Learning from stepwise changes to a minibinder against a potassium transporter

Target, a potassium transporter from Halobacteriales (the sequence may be one domain of it): MTLRTRLEGALAGSSAPSLLVVTDSYVGSTLVADFESVADVGLVTDSERVAERAPDGVRTDVGDLTTPRTLAVGAEATVAVVALGRDRQALLVTQLLRTQFDVGAVVVLLDDPERHDVVDDVATHVVCGSSCLSGELGDALEQALPEPSESHS
Starting binder, a minibinder of 65 residues: SVQFRSGMTLDQFLRESARREKRFGFSAEESFEMFARVFQDYPPEERYRIEKRMAEIIAEVFKEL

The site is built mostly from helices of the target. One carries D87, R88, L91, L92, Q95, L96, R98, T99, Q100 and F101, so it offers leucines in the middle and polar groups towards either end. A second helix adds R115, V118 and V119, and P68 and R69 sit in another. Around them lie the loop residues D64, T66, T67, A75, E76, D102, D121 and V122, and L110 comes from a strand. The surface is therefore mixed: greasy patches bordered by both positive and negative charges.

The starting binder meets this site with an early loop (F4, R5, S6, M8), its first helix (F13, R20, E21, R23, F24), the loop after it (F26), its second helix (E30, M34, R37, V38) and the loop that follows (Q40, D41). Every structure and every outcome described here is computed, not measured, and whether any of these designs really binds is unknown. Each step changes the best design so far, called the template.

In step 1, what do S to Q at position 6 and F to R at position 13 do together? In the template, the binder's loop residue S6 pairs backbone to backbone with the target's T99, hydrogen-bonds to T99's backbone through its side chain, and touches D102. F13, on the first helix, rests against L96 and T99.

Result: the pair is predicted to impair binding severely, so the template stays as it is. The binder shifts on the target, Q6 keeps no lasting contact, and R13 only grazes T99. A likely reason is that R13 brings a positive charge to a spot where a greasy ring had covered L96.

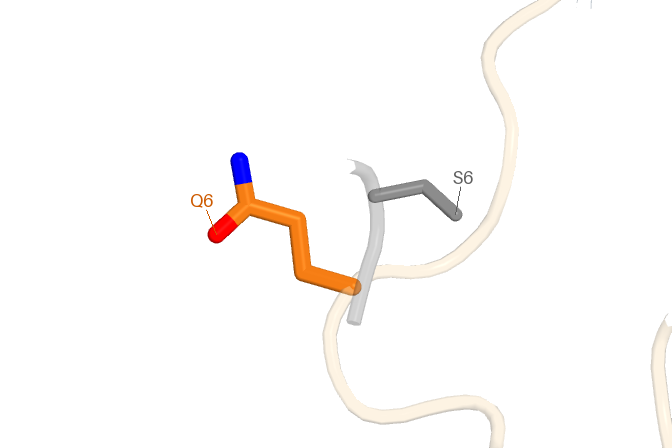
Close-up of S to Q at position 6, the old binder laid onto the new pose, with the old side chain gray and the new one orange; no target residue is close enough to be drawn in blue. The close-ups each come from a single predicted structure, whose polar contacts are dashed; the text goes by what most predictions agree on, which may be fewer bonds.

In step 2, what follows from R to Y at position 5? The binder's R5 sits in the early loop, where it forms a salt bridge with the target's E76, reaches the backbone of A75 with its side chain, pairs through its own backbone with T99 and Q100, and lies against Q100 and F101.

Result: the variant ranks far lower, and the template is kept. The model cannot place the tyrosine with confidence, so its contacts can't be read. Tyrosine is uncharged and cannot replace the salt bridge with E76, which may be part of the cause.

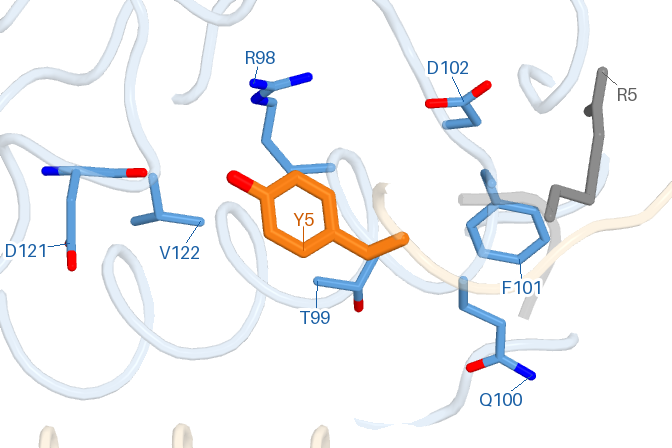
Close-up of R to Y at position 5, the variant laid onto the earlier design's pose, with the target's T99, Q100 and F101 among the residues drawn.

In step 3, how does M to S at position 8 fare? M8 is at the end of the binder's early loop, and its side chain lies on the target's T99.

Result: this change is predicted to be strongly deleterious, and the template does not move. S8 has no lasting contact with the target, and the neighbouring R5 loses its hold on Q100 and F101. Q40 gains a hydrogen bond to T67. Serine is probably too short and too polar to cover what methionine covered.

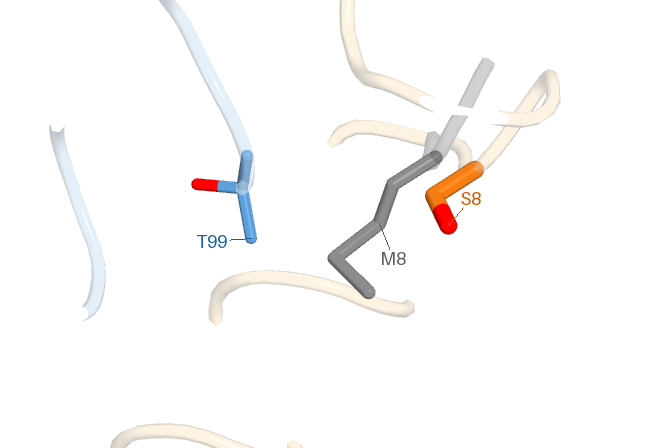
Close-up of M to S at position 8, with the target's T99.

In step 4, what happens when F to M at position 13 is joined by M to D at position 34? F13 touches the target's L96 and T99 from the first helix. M34, on the second helix, lies over T66, R88 and L92.

Result: the double variant is expected to be a far weaker binder and is set aside. M13 keeps T99 but loses L96. D34 forms a salt bridge with R88 and still touches L92, while F4 loses both T99 and Q100. The new salt bridge evidently does not make up for the rest, and the step cannot say which change costs more.

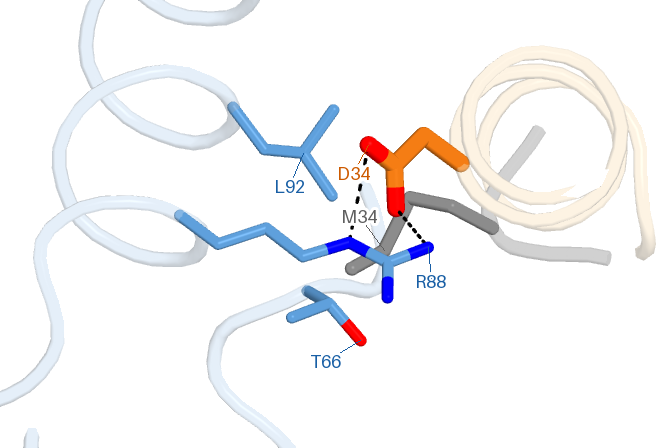
Close-up of M to D at position 34, with the target's T66, R88 and L92.

In step 5, what do F to Y at position 13 and R to I at position 37 bring? F13 has the contacts just described. R37, on the binder's second helix, forms a salt bridge with the target's D64 and touches T66.

Result: the pair ranks lower, though not by the widest margin, and the template stands. The pose shifts. Y13 touches T99 but no longer L96, and I37 still reaches T66. One plausible cost is charge, since isoleucine cannot pair with D64.

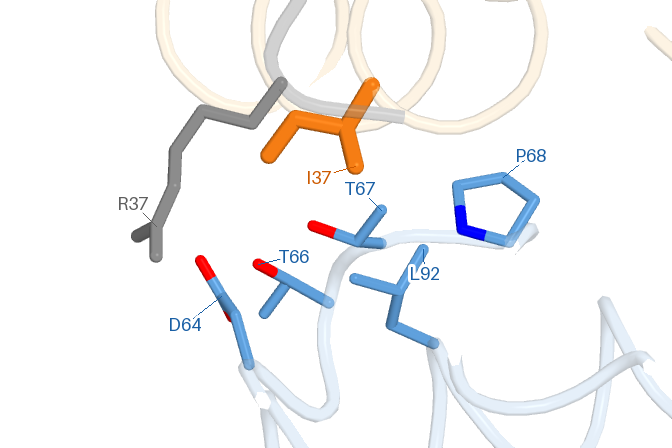
Close-up of R to I at position 37, with the target's D64, T66, T67, P68 and L92.

In step 6, what is the effect of F to L at position 4 with R to L at position 37? F4, in the early loop, rests on the target's T99 and Q100, and R37 still bridges to D64 and touches T66.

Result: binding is predicted to be much impaired, and the template is unchanged. L4 makes only slight contact with Q100, L37 keeps T66 alone, and R5's backbone pairing with T99 and Q100 disappears. Leucine has no aromatic ring, so it may cover the surface under position 4 less well, but the two changes are not separated.

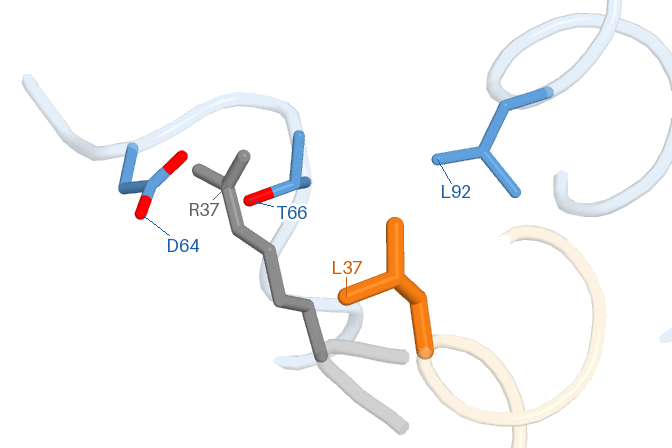
Close-up of R to L at position 37, with the target's D64, T66 and L92.

In step 7, does K to A at position 63 matter? K63 is on the binder's third helix and has no lasting contact with the target.

Result: the change is predicted to be neutral, and the template is retained. A63 makes no lasting contact either. A few contacts elsewhere drop out, including the one between M34 and T66, without a visible effect on rank. Being away from the interface probably explains the tolerance.

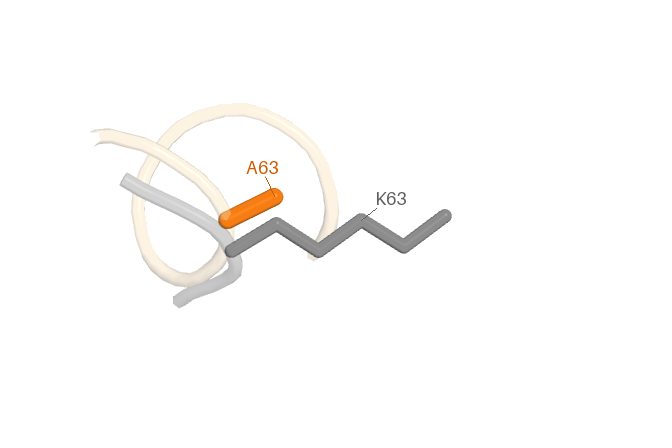
Close-up of K to A at position 63, where no target residue is close enough to be drawn.

In step 8, what do R to T at position 20 and F to Y at position 24 do? Both residues are on the binder's first helix. R20 forms a salt bridge with the target's D121, hydrogen-bonds to Q95 and lies along L91, V118 and V122. F24 nestles among D87, R88, L91, R115 and V118, and its backbone hydrogen-bonds to R115.

Result: the variant is expected to be a far weaker binder, so the template remains. Neither new side chain is placed with confidence. Threonine is short and uncharged, so losing the bridge to D121 is a likely factor, but the tyrosine's share is unknown.

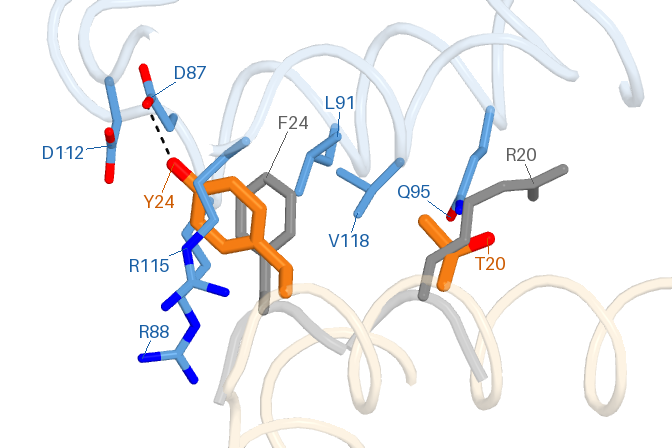
Close-up of F to Y at position 24 and R to T at position 20, with target residues including R88, L91, Q95, R115 and V118.

In step 9, what if R to I at position 20 comes with R to L at position 23? R20 has the contacts given above, and R23, further along the same helix, touches the target's V118.

Result: the pair ranks far lower and is not carried forward. Again the model offers no trustworthy placement for either residue. Isoleucine could suit the nearby leucine and valines, but it cannot answer the negative charge of D121, which may be the larger matter.

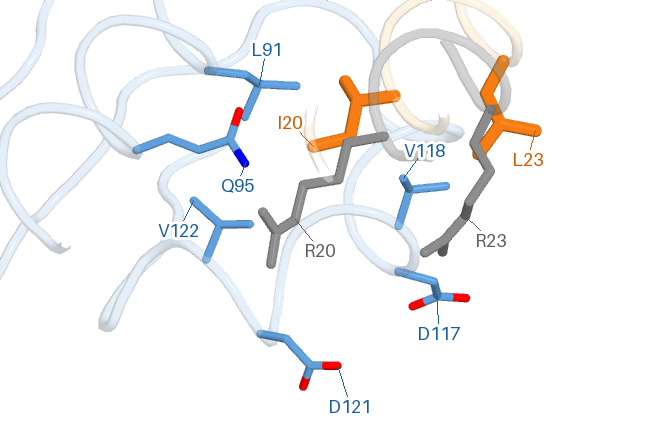
Close-up of R to I at position 20 and R to L at position 23, with target residues including L91, Q95, V118, D121 and V122.

In step 10, how do S to G at position 6 and E to M at position 21 behave together? S6 is bonded to the target's T99 and touches D102. E21, on the first helix, forms a salt bridge with R88.

Result: the combination is predicted to impair binding greatly, and the template holds. G6 has no lasting contact, and M21 lies only loosely near L91, L92 and Q95. E30 picks up a salt bridge with R88, but F4 loses T99. Glycine has no side chain to bond with T99, which fits the result without proving the cause.

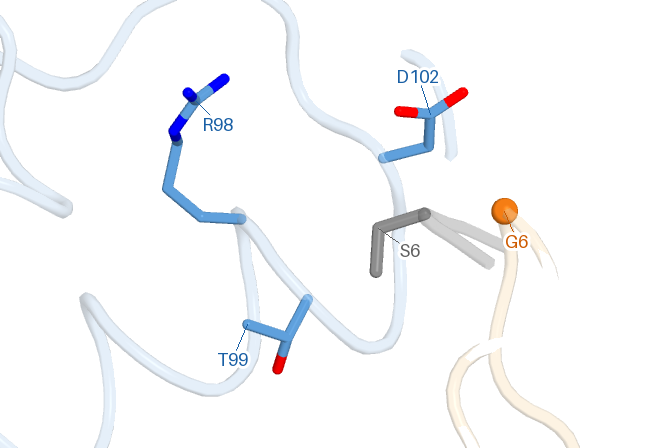
Close-up of S to G at position 6, with the target's R98, T99 and D102.

In step 11, what comes of R to E at position 20 and F to K at position 24? These are the same two first-helix positions as in step 8, one bridging to the target's D121 and the other buried around L91 and V118.

Result: the double change is predicted to be strongly deleterious, and the template is untouched. The binder is placed differently on the target, and neither new residue keeps a lasting contact. Both charges look badly matched: E20 would face the acidic D121, and K24 would sit near R88 and R115.

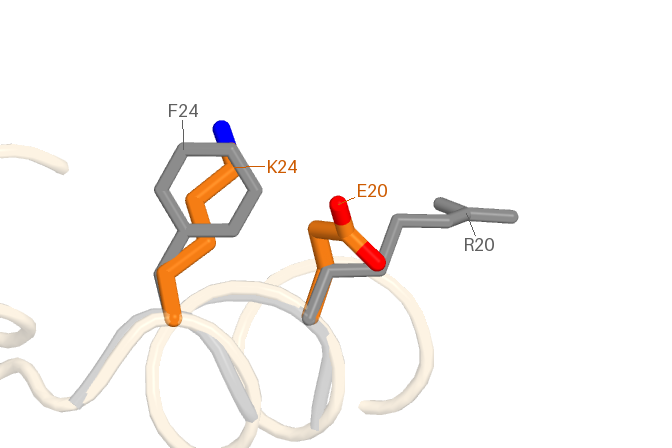
Close-up of F to K at position 24 and R to E at position 20, the old binder laid onto the new pose, with no target residue close enough to be drawn.

In step 12, what do E to P at position 21 and Q to K at position 40 change? E21 pairs with the target's R88 from within the first helix, and Q40, in the loop after the second helix, touches T67.

Result: the variant ranks far lower, and the template stays. Neither residue can be placed reliably. Proline tends to disrupt helices, so P21 may disturb the helix that holds R20 and F24, though K40 is not cleared.

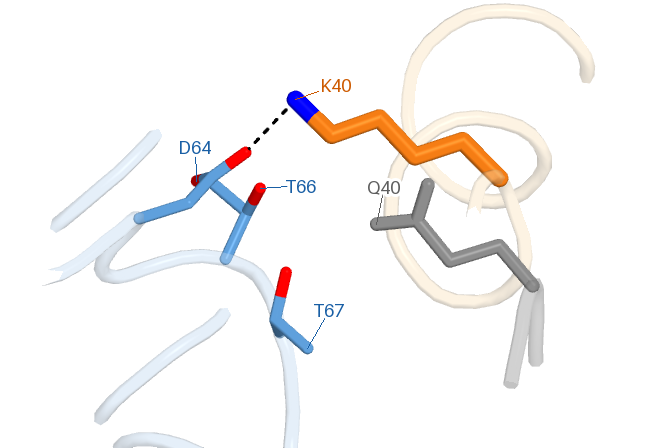
Close-up of Q to K at position 40, with the target's D64, T66 and T67.

In step 13, what is the result of S to K at position 6 with F to Y at position 26? S6 bonds to the target's T99, while F26, in the loop between the first two helices, lies on R88.

Result: this pair is expected to be a much weaker binder, and the template is kept. K6 has no lasting contact, whereas Y26 still covers R88. R5 now sits close to the like-charged R98. Losing the small serine's bonds to T99 is a reasonable suspect.

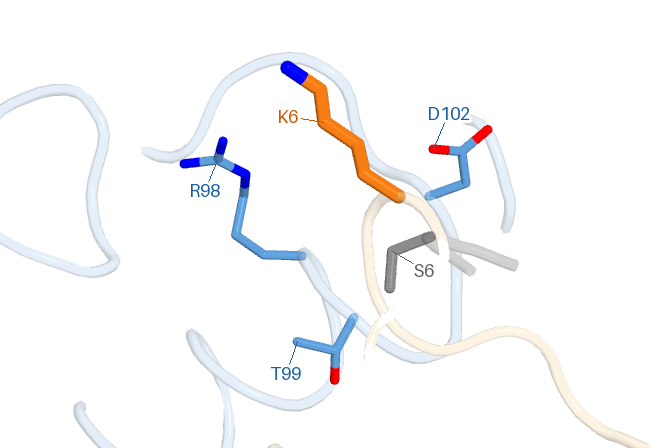
Close-up of S to K at position 6, with the target's R98, T99 and D102.

In step 14, what does F to L at position 26 do by itself? F26 touches the target's R88 from the loop between the first two helices.

Result: the change is predicted to improve binding, and the variant becomes the new template. L26 still lies on R88. Elsewhere F13 reaches Q95, E21 trades its salt bridge with R88 for a hydrogen bond to Q95, and R23 gains a salt bridge with D121. That added charge pairing may help, though other contacts are lost.

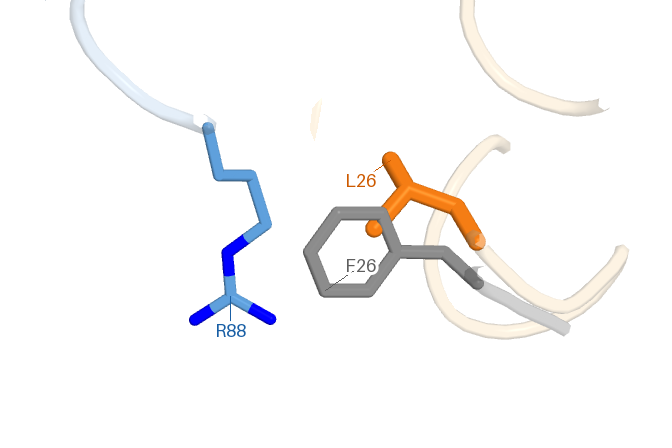
Close-up of F to L at position 26, with the target's R88.

In step 15, how do F to H at position 13 and Q to D at position 40 score on this template? F13 now touches the target's Q95, L96 and T99, and Q40 hydrogen-bonds to D64 and touches T67.

Result: the pair is predicted to impair binding severely, and the template with L26 is retained. Neither new side chain has a dependable position. An aspartate near D64 would set two negative charges close together, a possible part of the cost.

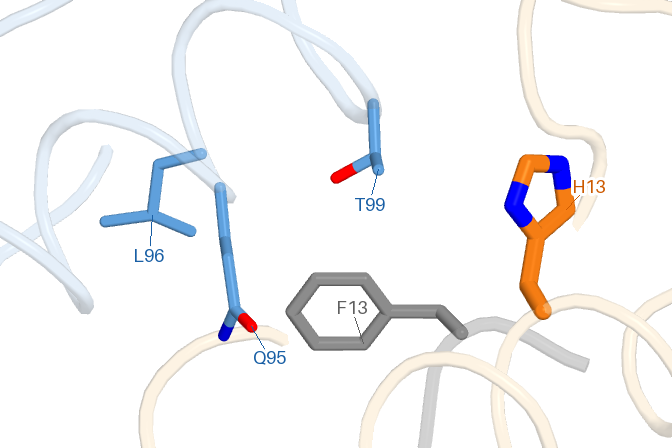
Close-up of F to H at position 13, with the target's Q95, L96 and T99.

In step 16, what happens if L to F at position 26 restores the original residue while M to N is made at position 34? L26 lies on the target's R88, and M34 on the second helix touches R88 and L92.

Result: the variant ranks higher and becomes the new template. F26 covers both R88 and L92, and N34 keeps L92. F24 also gains V119, while R37 loses its salt bridge with D64. Because position 26 is back to its starting residue, this template differs from the starting design only by N34, so asparagine is predicted to beat methionine there. The contacts don't show clearly why.

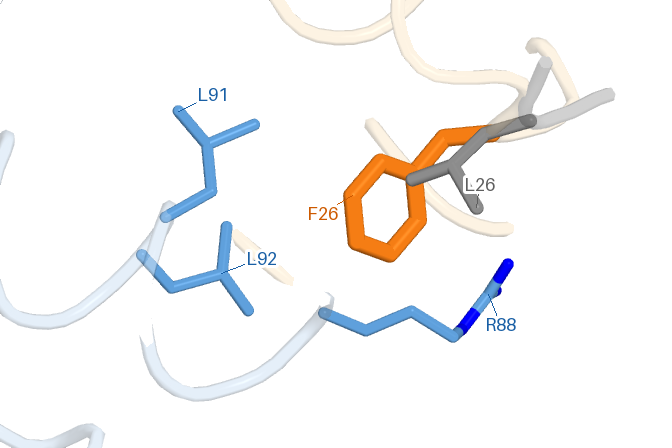
Close-up of L to F at position 26, with the target's R88, L91 and L92.

In step 17, what does F to V at position 24 do alone? F24 fills a pocket on the target formed by D87, R88, L91, R115, V118 and V119.

Result: the change is predicted to be strongly deleterious, and the template with N34 remains. V24 still touches L91, R115 and V118 but loses D87, R88 and V119, and R20 loses its hydrogen bond to Q95. Valine is greasy but small, and probably leaves part of the space unfilled.

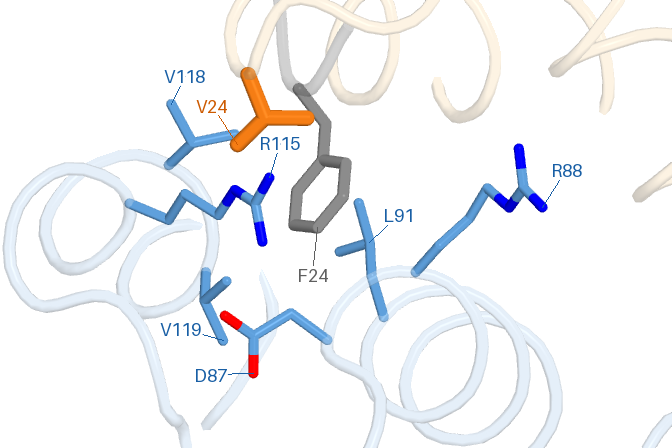
Close-up of F to V at position 24, with the target's D87, R88, L91, R115, V118 and V119.

In step 18, what do A to G at position 18 and E to Q at position 21 do together? A18, on the first helix, has no lasting contact with the target. E21 touches L92 and hydrogen-bonds to Q95.

Result: the pair is predicted to be beneficial, and it becomes the template. G18 still makes no contact, and Q21 keeps L92 but not the bond to Q95. F24 gains L110. A neutral side chain may suit the greasy L92 better than a charged one, but the gain belongs to the pair.

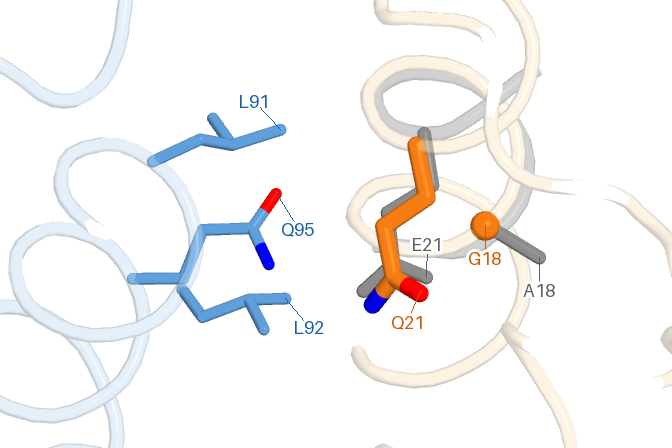
Close-up of E to Q at position 21 and A to G at position 18, with the target's L91, L92 and Q95.

The best design overall is the one from step 18. It differs from the start by G18, Q21 and N34, and is predicted to be a far stronger binder than the starting design.

Final binder: SVQFRSGMTLDQFLRESGRRQKRFGFSAEESFENFARVFQDYPPEERYRIEKRMAEIIAEVFKEL

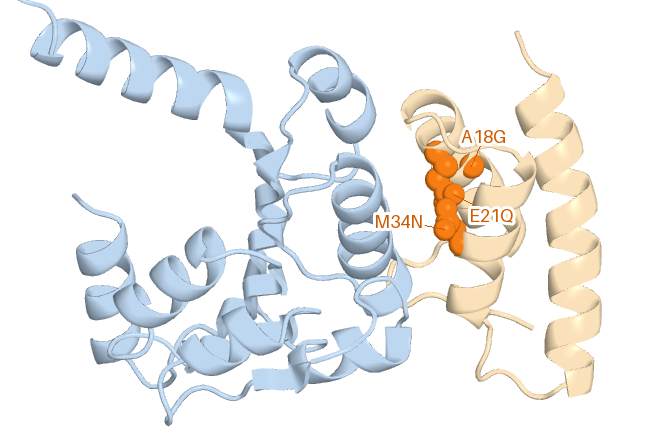
The whole final complex, with the target pale blue, the binder pale orange, and the side chains that differ from the start shown as orange spheres.

So what does this target want from a binder? The predictions favor a large aromatic residue at position 24, set among L91, R115 and V118: valine alone fares far worse there, and lysine and tyrosine do so in company. They also favor arginine at position 20, facing D121, although every replacement there came with a second change. In the early loop, R5 and M8 each do badly when replaced alone, which supports a positive charge near E76 and a long, greasy side chain over T99. S6 appears to want to stay small and able to hydrogen-bond, and F4 and F13 to stay aromatic, but those changes were never tested singly.

Elsewhere there is more freedom. Position 26 accepts phenylalanine or leucine over R88, position 34 favors a neutral asparagine over methionine, and glutamine at 21 does well alongside glycine at 18. Position 63 seems free to vary. What the predictions advise against is a negative charge facing D121, a positive one beside R88 and R115, a small side chain at 24, and, more tentatively, proline within the first helix. A new salt bridge is no guarantee either, as D34 shows.